# Side-chain replacements in a minibinder against a bAvd-like domain-containing protein

The target is a bAvd-like domain-containing protein from Eubacteriales.

Target sequence: MEESQNTGTVTKDDSFQILQKVEDMIDYAYPLIKKWSIADKYAIGNDLMDCMKKLLRLSVDIREKYYKKTTLGDFDRENKTLQEFIKVAYDLNILKGLSSYKEWTRRSEEIGRMIGGFINTVNGANSDADNTATQQQKSSRYGNSRYKRH

Starting binder sequence: NSQDEEIKRRLIRQLEALLKLLIEFIEENGVPEEEAERAREEFYKLLDKAKEPDASLKEVAKAFKEAHKLVVELMDKYEKRQ

Structure prediction before any mutation:
Amino acid sequence: MEESQNTGTVTKDDSFQILQKVEDMIDYAYPLIKKWSIADKYAIGNDLMDCMKKLLRLSVDIREKYYKKTTLGDFDRENKTLQEFIKVAYDLNILKGLSSYKEWTRRSEEIGRMIGGFINTVNGANSDADNTATQQQKSSRYGNSRYKRH
Amino acid sequence: NSQDEEIKRRLIRQLEALLKLLIEFIEENGVPEEEAERAREEFYKLLDKAKEPDASLKEVAKAFKEAHKLVVELMDKYEKRQ
Repeated sequence: MEESQNTGTVTKDDSFQILQKVEDMIDYAYPLIKKWSIADKYAIGNDLMDCMKKLLRLSVDIREKYYKKTTLGDFDRENKTLQEFIKVAYDLNILKGLSSYKEWTRRSEEIGRMIGGFINTVNGANSDADNTATQQQKSSRYGNSRYKRH
Repeated sequence: NSQDEEIKRRLIRQLEALLKLLIEFIEENGVPEEEAERAREEFYKLLDKAKEPDASLKEVAKAFKEAHKLVVELMDKYEKRQ
């Protein structure tokens, strides 16, 4: 159960940090989207907000329930969807200029690294009790275990 | 790919929202009927392409870009007509 001092174990503080970063992303993005034309909002702005709102809900679930792999996987998939929609917004010339695209991408990728690290830490802690040979997840893209170990 | 399918579904929902915006804009801004008919017809062709069961994500995204452009150009042309 207890892993001493600076062990790399995911703590409640780590899960609050993910929540904070999602809130920071929303605080950054919402005032910008609010100023977009109605056509741009209908094209992708509303989808970007829906992604971030879902990430916020999932961040709360991670903080409160933590134990469910499906929540972590759902978060990771939704963040990847957000990244694709940021690319769409850039391709539509709604995110004007490379610096805007880079800032939106930087924020979403930071969140992605945090959730990936969180997933790895949870899997590592469980593996101390189970079998570490089972866990090789790249970028959390895999999402589900393809094989079982009895 | 289930990620691609999710993105396609969301883009299709946004296409339907753009269609609603297009229809409302035409009704509220005095778009000449001949041009309104062409715009609606073109939009529906793009929507139908995106909704084809075998449409790739790239094809859905392309249809989406074209639909967005159509709406923006029509709105730029007829904004403030009275």

All structures and outcomes here are computed predictions, and none is a measurement of binding.

## Histidine in place of Arg10

Arg10, in the binder's first helix, forms a salt bridge with the target's Glu78 and rests against Thr81 and Phe85, close to the like-charged Lys54. The variant underperforms the starting design in silico and is discarded. It has no reliable binding pose, perhaps because histidine is too short and too weakly charged to keep the salt bridge.

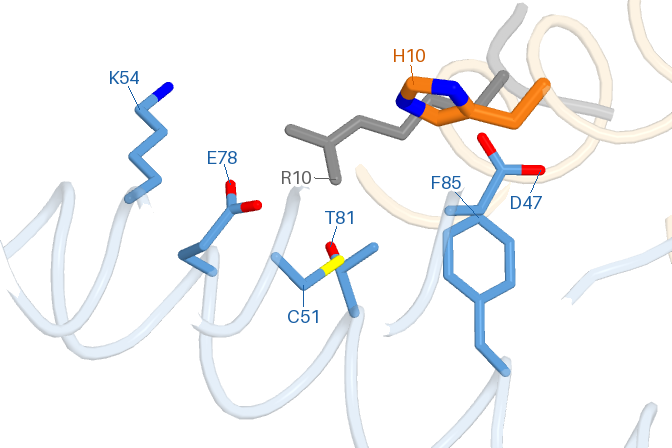
Histidine (orange) in place of Arg10 (gray), with target residues in blue, including Lys54, Glu78, Thr81 and Phe85. These views use one predicted model apiece and draw its polar contacts as dashes; the description keeps to bonds found in a majority of the models.

## Methionine in place of Leu21 and valine in place of Lys65

The binder's Leu21, in helix 1, lies against the target's Ile38, Ala39 and Tyr42, while Lys65, in helix 3, leans on the target's Leu92. This variant is expected to be a weaker binder, so the starting design stays. Its placement is uncertain, and either methionine's flexibility or valine's shorter reach could be responsible.

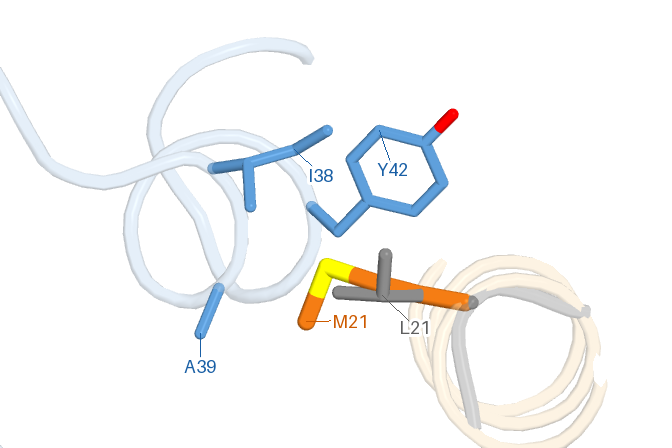
Methionine in place of Leu21, overlaid on the earlier pose, beside the target's Ile38, Ala39 and Tyr42.

## Lysine in place of Arg10 and tyrosine in place of Leu21

The binder's Arg10 pairs with the target's Glu78, and Leu21 covers the target's Ile38, Ala39 and Tyr42. The variant underperforms in silico and is set aside, with no dependable pose. Lysine preserves the charge, whereas tyrosine may crowd leucine's site, but their effects cannot be separated.

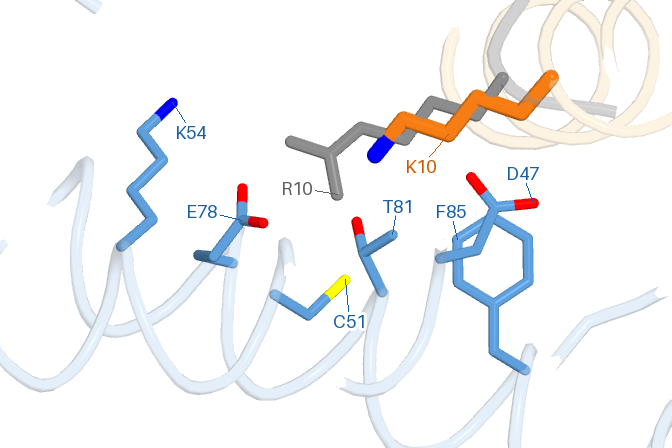
Lysine in place of Arg10, near the target's Asp47, Glu78 and Phe85.

## Lysine in place of Leu11

Leu11, in binder helix 1, contacts the target's Phe85. A weaker binder is expected, and the replacement is dropped. No convincing complex emerges, plausibly because burying a charge against this hydrophobic surface is costly.

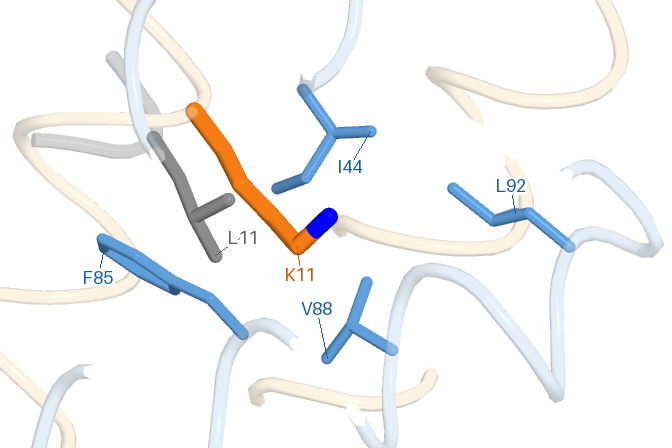
Lysine in place of Leu11, near the target's Ile44, Phe85, Val88 and Leu92.

## Leucine in place of Gln14, valine in place of Phe64 and tryptophan in place of Met75

Gln14, in binder helix 1, hydrogen bonds to the target's Asp47. In helix 3, Phe64 sits on the target's Ala43, Val88 and Leu92, and Met75 grazes Ile38 and Ala39. The combination underperforms in silico and is not kept. Its pose is unresolved; the loss of a hydrogen-bond donor, the loss of the aromatic ring and tryptophan's bulk are all possible causes.

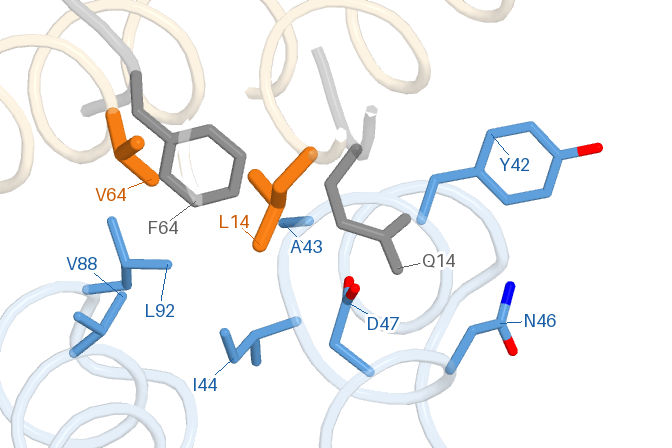
Leucine in place of Gln14 and valine in place of Phe64, with the target's Ala43, Asp47, Val88 and Leu92.

## Aspartate in place of Glu6 and isoleucine in place of Leu21

Glu6, in binder helix 1, only brushes the target's Thr81, while Leu21 meets the target's Ile38, Ala39 and Tyr42. The variant is expected to bind more weakly than the starting design, which remains. It cannot be placed reliably. Isoleucine branches nearer the backbone and may fit leucine's site poorly, though it is not tested alone.

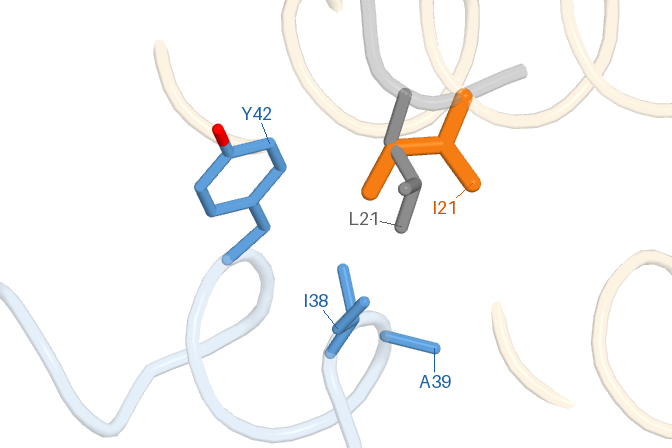
Isoleucine in place of Leu21, beside the target's Ile38, Ala39 and Tyr42.

## Tyrosine in place of Ile7, glutamine in place of Leu11 and asparagine in place of Lys65

The binder's Ile7, Leu11 and Lys65 rest on the target's Glu84, Phe85 and Leu92, respectively. In silico this variant underperforms, and it is discarded. No clear pose results. Each replacement puts a polar group where a hydrocarbon chain was, which may collectively weaken packing.

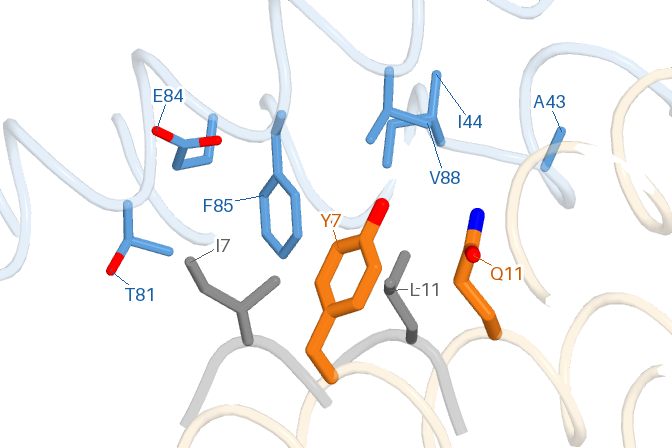
Tyrosine in place of Ile7 and glutamine in place of Leu11, near the target's Glu84, Phe85 and Val88.

## Isoleucine in place of Ala17

Ala17, in binder helix 1, makes only glancing contact with the target's Tyr42. The expected result is a weaker binder, so alanine stays. The complex is poorly defined, which may reflect limited room beside the tyrosine ring.

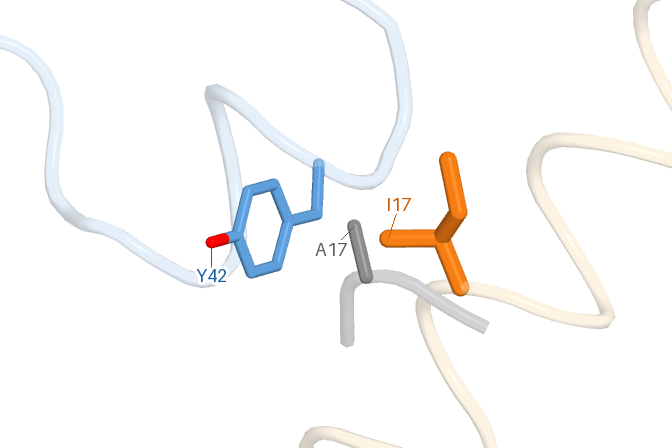
Isoleucine in place of Ala17, beside the target's Tyr42.

## Methionine in place of Gln14, alanine in place of Leu18 and glycine in place of Leu21

Along binder helix 1, Gln14 hydrogen bonds to the target's Asp47, and the leucines together cover the target's Ile38, Ala39, Tyr42 and Ala43. The variant underperforms in silico and is dropped, lacking a credible pose. It probably gives up too much hydrophobic surface and polar bonding at once, and glycine may also loosen the helix.

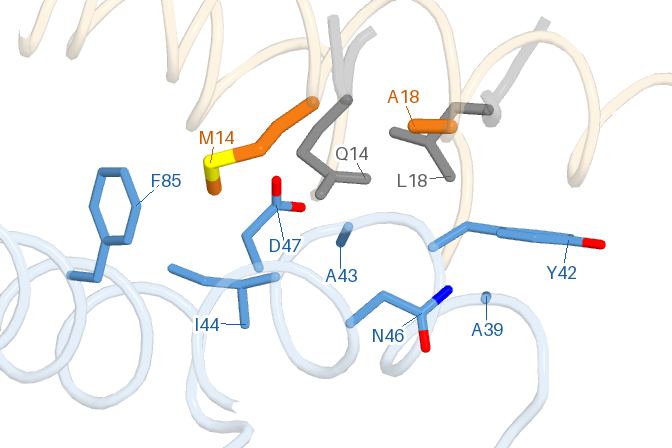
Methionine in place of Gln14 and alanine in place of Leu18, near the target's Ala39, Tyr42, Ala43 and Asp47.

## Isoleucine in place of His68

His68, in binder helix 3, hydrogen bonds to the target's Asp40 and lies against Ala43, Leu92 and Ile94. The variant performs about as well as the starting design in silico and is not adopted.

The pose shifts, bringing Ile68 against the target's Ile44 and Leu92. The binder's Glu6 gains a salt bridge with the target's Arg77, and Phe64 reaches the target's Phe85. Meanwhile, binder Ile7 leaves Glu84, Arg10 leaves Phe85, and Gln14 loses its bond to Asp47. These gains and losses appear to cancel.

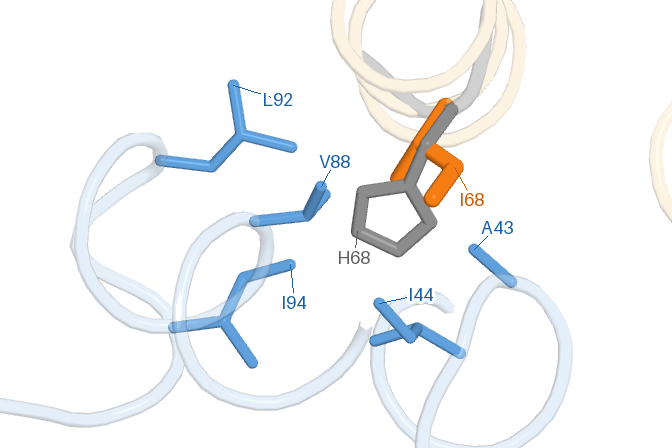
Isoleucine in place of His68, with the old binder overlaid on the new pose, near the target's Ile44, Leu92 and Ile94.

## Aspartate in place of Glu6, isoleucine in place of Arg10 and methionine in place of Val72

The binder's Glu6 skims the target's Thr81, Arg10 pairs with the target's Glu78, and Val72, in helix 3, just reaches the target's Ala39 and Asp40. This combination is expected to be a weaker binder and is discarded. Its position on the target is uncertain. Removing arginine's charge is a plausible cause, though the other replacements may contribute.

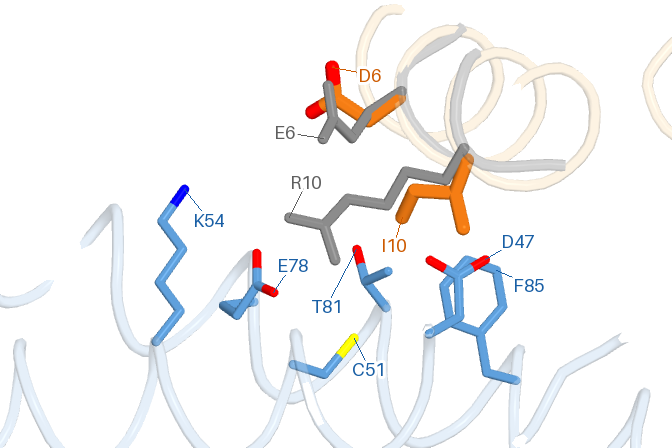
Isoleucine in place of Arg10 and aspartate in place of Glu6, overlaid on the earlier pose, near the target's Glu78, Thr81 and Phe85.

## Phenylalanine in place of Ala17

The binder's Ala17 lies at the edge of the target's Tyr42. Phenylalanine underperforms in silico, leaving the starting design as the best so far. No reliable pose forms, and, as with isoleucine, the side chain may be too large.

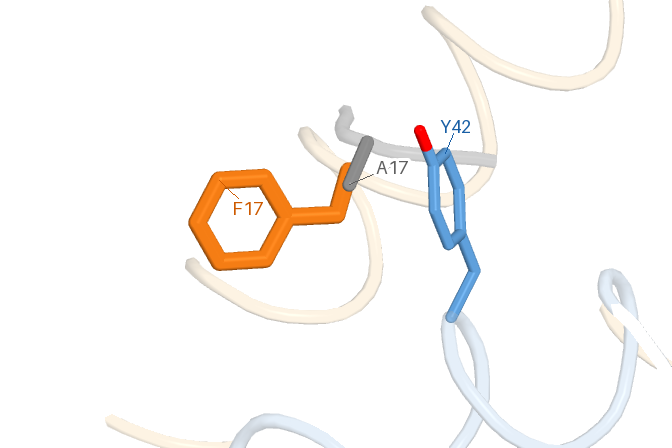
Phenylalanine in place of Ala17, beside the target's Tyr42.

## Leucine in place of Gln3

Gln3, at the start of binder helix 1, hydrogen bonds to the target's Thr81 and the backbone of Arg77. The variant is expected to be a much stronger binder and becomes the best design so far.

Leu3 gives up those bonds and packs against the target's Lys80. Exposed hydrogen bonds often add little because water competes for them, so covering lysine's hydrocarbon chain may be worth more. Leucine also favors helices, although the contacts alone hardly explain so large a gain.

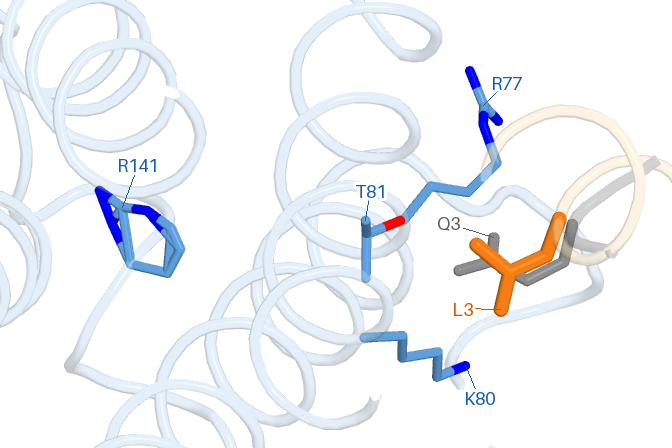
Leucine in place of Gln3, near the target's Arg77, Lys80 and Thr81.

## Aspartate in place of Glu6

In the Leu3 design, the binder's Glu6 sits near the like-charged Glu78 of the target. The variant is level with that design in silico, so glutamate stays. Asp6 forms a salt bridge with the target's Arg77, which also bonds to the backbone of binder Ser2. These peripheral contacts may be too exposed to add much.

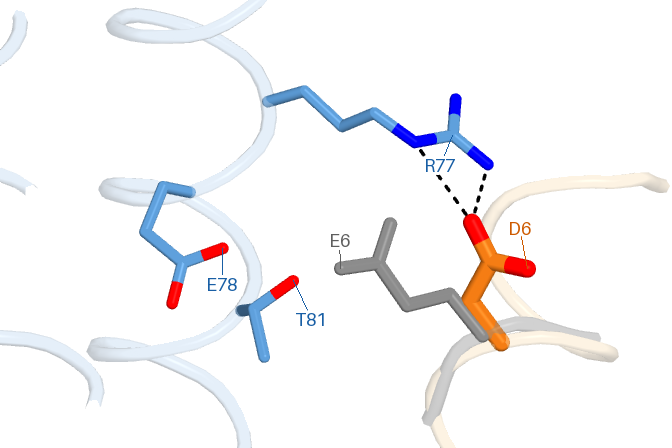
Aspartate in place of Glu6, near the target's Arg77, Glu78 and Thr81.

## Asparagine in place of Gln14 and glutamate in place of Lys69

The binder's Gln14 now hydrogen bonds to the backbone of the target's Tyr42 and rests on Asp47. Lys69, in binder helix 3, has no lasting target contact. The variant outperforms the best design so far by a wide margin in silico, and both replacements are carried forward.

Asn14 hydrogen bonds to the target's Asp47 and the backbone of Ala43, against which it also packs. The binder's Leu18 gains contact with the target's Ala39, while Leu3 leaves Lys80. The shorter amide may seat the helix more snugly. Glu69 makes no steady contact, but an indirect contribution cannot be excluded.

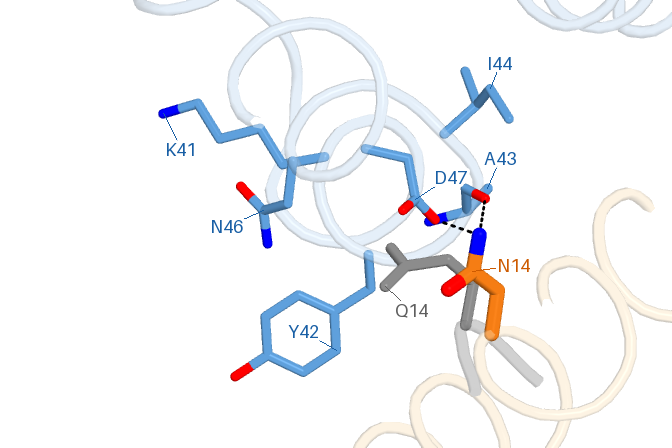
Asparagine in place of Gln14, near the target's Tyr42, Ala43 and Asp47.

## Leucine in place of Arg10 and lysine in place of Leu18

The binder's Arg10 pairs with the target's Glu78 and lies on Phe85, while Leu18 covers the target's Ala39, Tyr42 and Ala43. A much weaker binder than the best design so far is expected, and neither replacement is kept. No dependable pose remains. The variant removes a salt-bridging charge and puts a charge on a hydrophobic patch, and either could be costly.

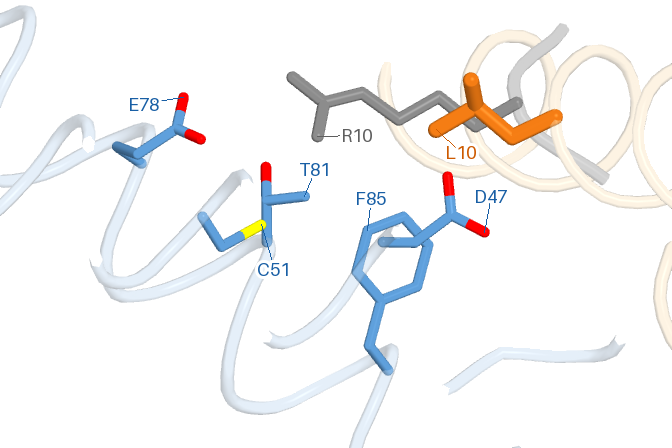
Leucine in place of Arg10, near the target's Asp47, Glu78 and Phe85.

## Lysine in place of Arg10, alanine in place of Arg13 and leucine in place of Arg81

In binder helix 1, Arg10 forms a salt bridge with the target's Glu78 and Arg13 with the target's Asp47. Arg81, in the binder's terminal loop, has no steady partner. The variant outperforms in silico and becomes the best design so far.

Lys10 takes over the salt bridge with Asp47 while keeping contact with the target's Phe85; Ala13 and Leu81 make no lasting contact. The binder's Ser2 and Glu6 engage the target's Arg77, and Lys65 bonds to the backbone of the target's Asp91. Binder Asn14 no longer packs against Ala43.

Removing Arg13 may free Asp47 for lysine, though no replacement is isolated. The earlier Lys10 variant, which underperformed, differed in several ways, including its Arg13 and Tyr21.

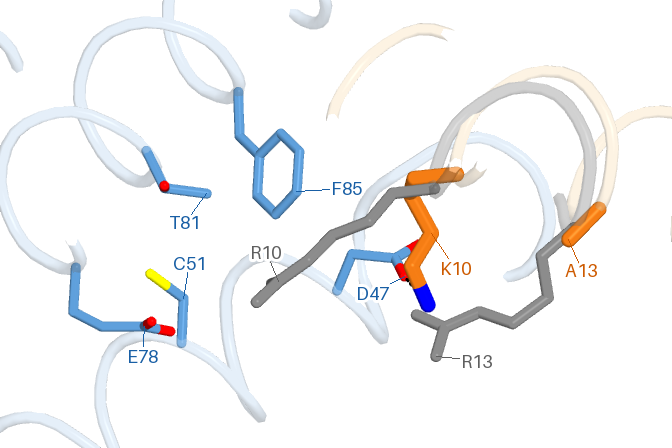
Lysine in place of Arg10 and alanine in place of Arg13, near the target's Asp47, Glu78 and Phe85.

## Valine in place of Ala17

The binder's Ala17 still only grazes the target's Tyr42. Expected binding is about the same as for the best design so far, and alanine is retained. Val17 packs against the ring without evident benefit. It may fit where isoleucine and phenylalanine did not, although those were tested in the starting design.

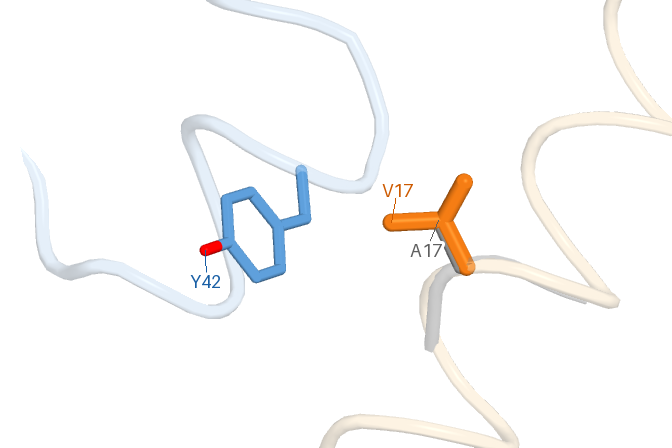
Valine in place of Ala17, beside the target's Tyr42.

## The best design and what the target favors

The best design overall carries Leu3, Lys10, Ala13, Asn14, Glu69 and Leu81. It far outperforms the starting design in silico, with a confidently predicted interface.

Final binder sequence: NSLDEEIKRKLIANLEALLKLLIEFIEENGVPEEEAERAREEFYKLLDKAKEPDASLKEVAKAFKEAHELVVELMDKYEKLQ

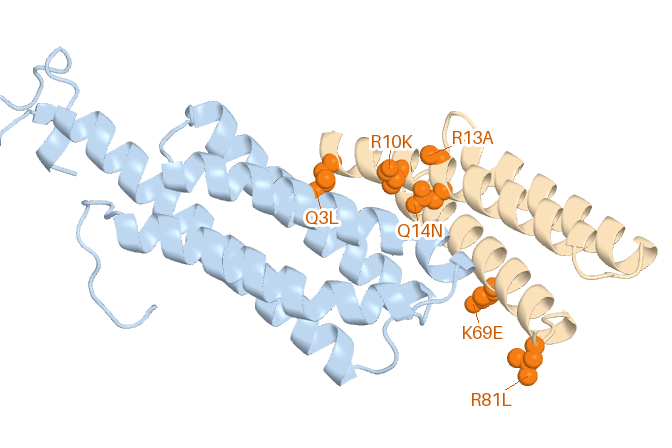
The final complex, with the target in pale blue, the binder in pale orange and the replaced side chains as orange spheres.

The predictions favor hydrophobic side chains along binder helix 1: Leu3, which ends up on the target's Thr81, Ile7 on Glu84 and Phe85, Leu11 on Val88, Leu18 on Ala39 and Ala43, and Leu21 on Ile38, Ala39 and Tyr42. From binder helix 3, Phe64, Lys65 and His68 surround the target's Leu92. His68 also bonds to the target's Asp40, although isoleucine does comparably in a shifted pose.

The favored polar contacts center on the target's Asp47, met by a long, positive side chain at binder position 10 and a short amide at position 14. The binder's Ser2 and Glu6 engage the target's Arg77 at the edge, where extra polar contacts alone bring no clear predicted gain.

The predictions disfavor losing the charge at binder position 10, adding charge at 11 or 18, exceeding valine's size at 17, and replacing Leu21. The evidence for positions 18 and 21 comes only from combined replacements and is less certain.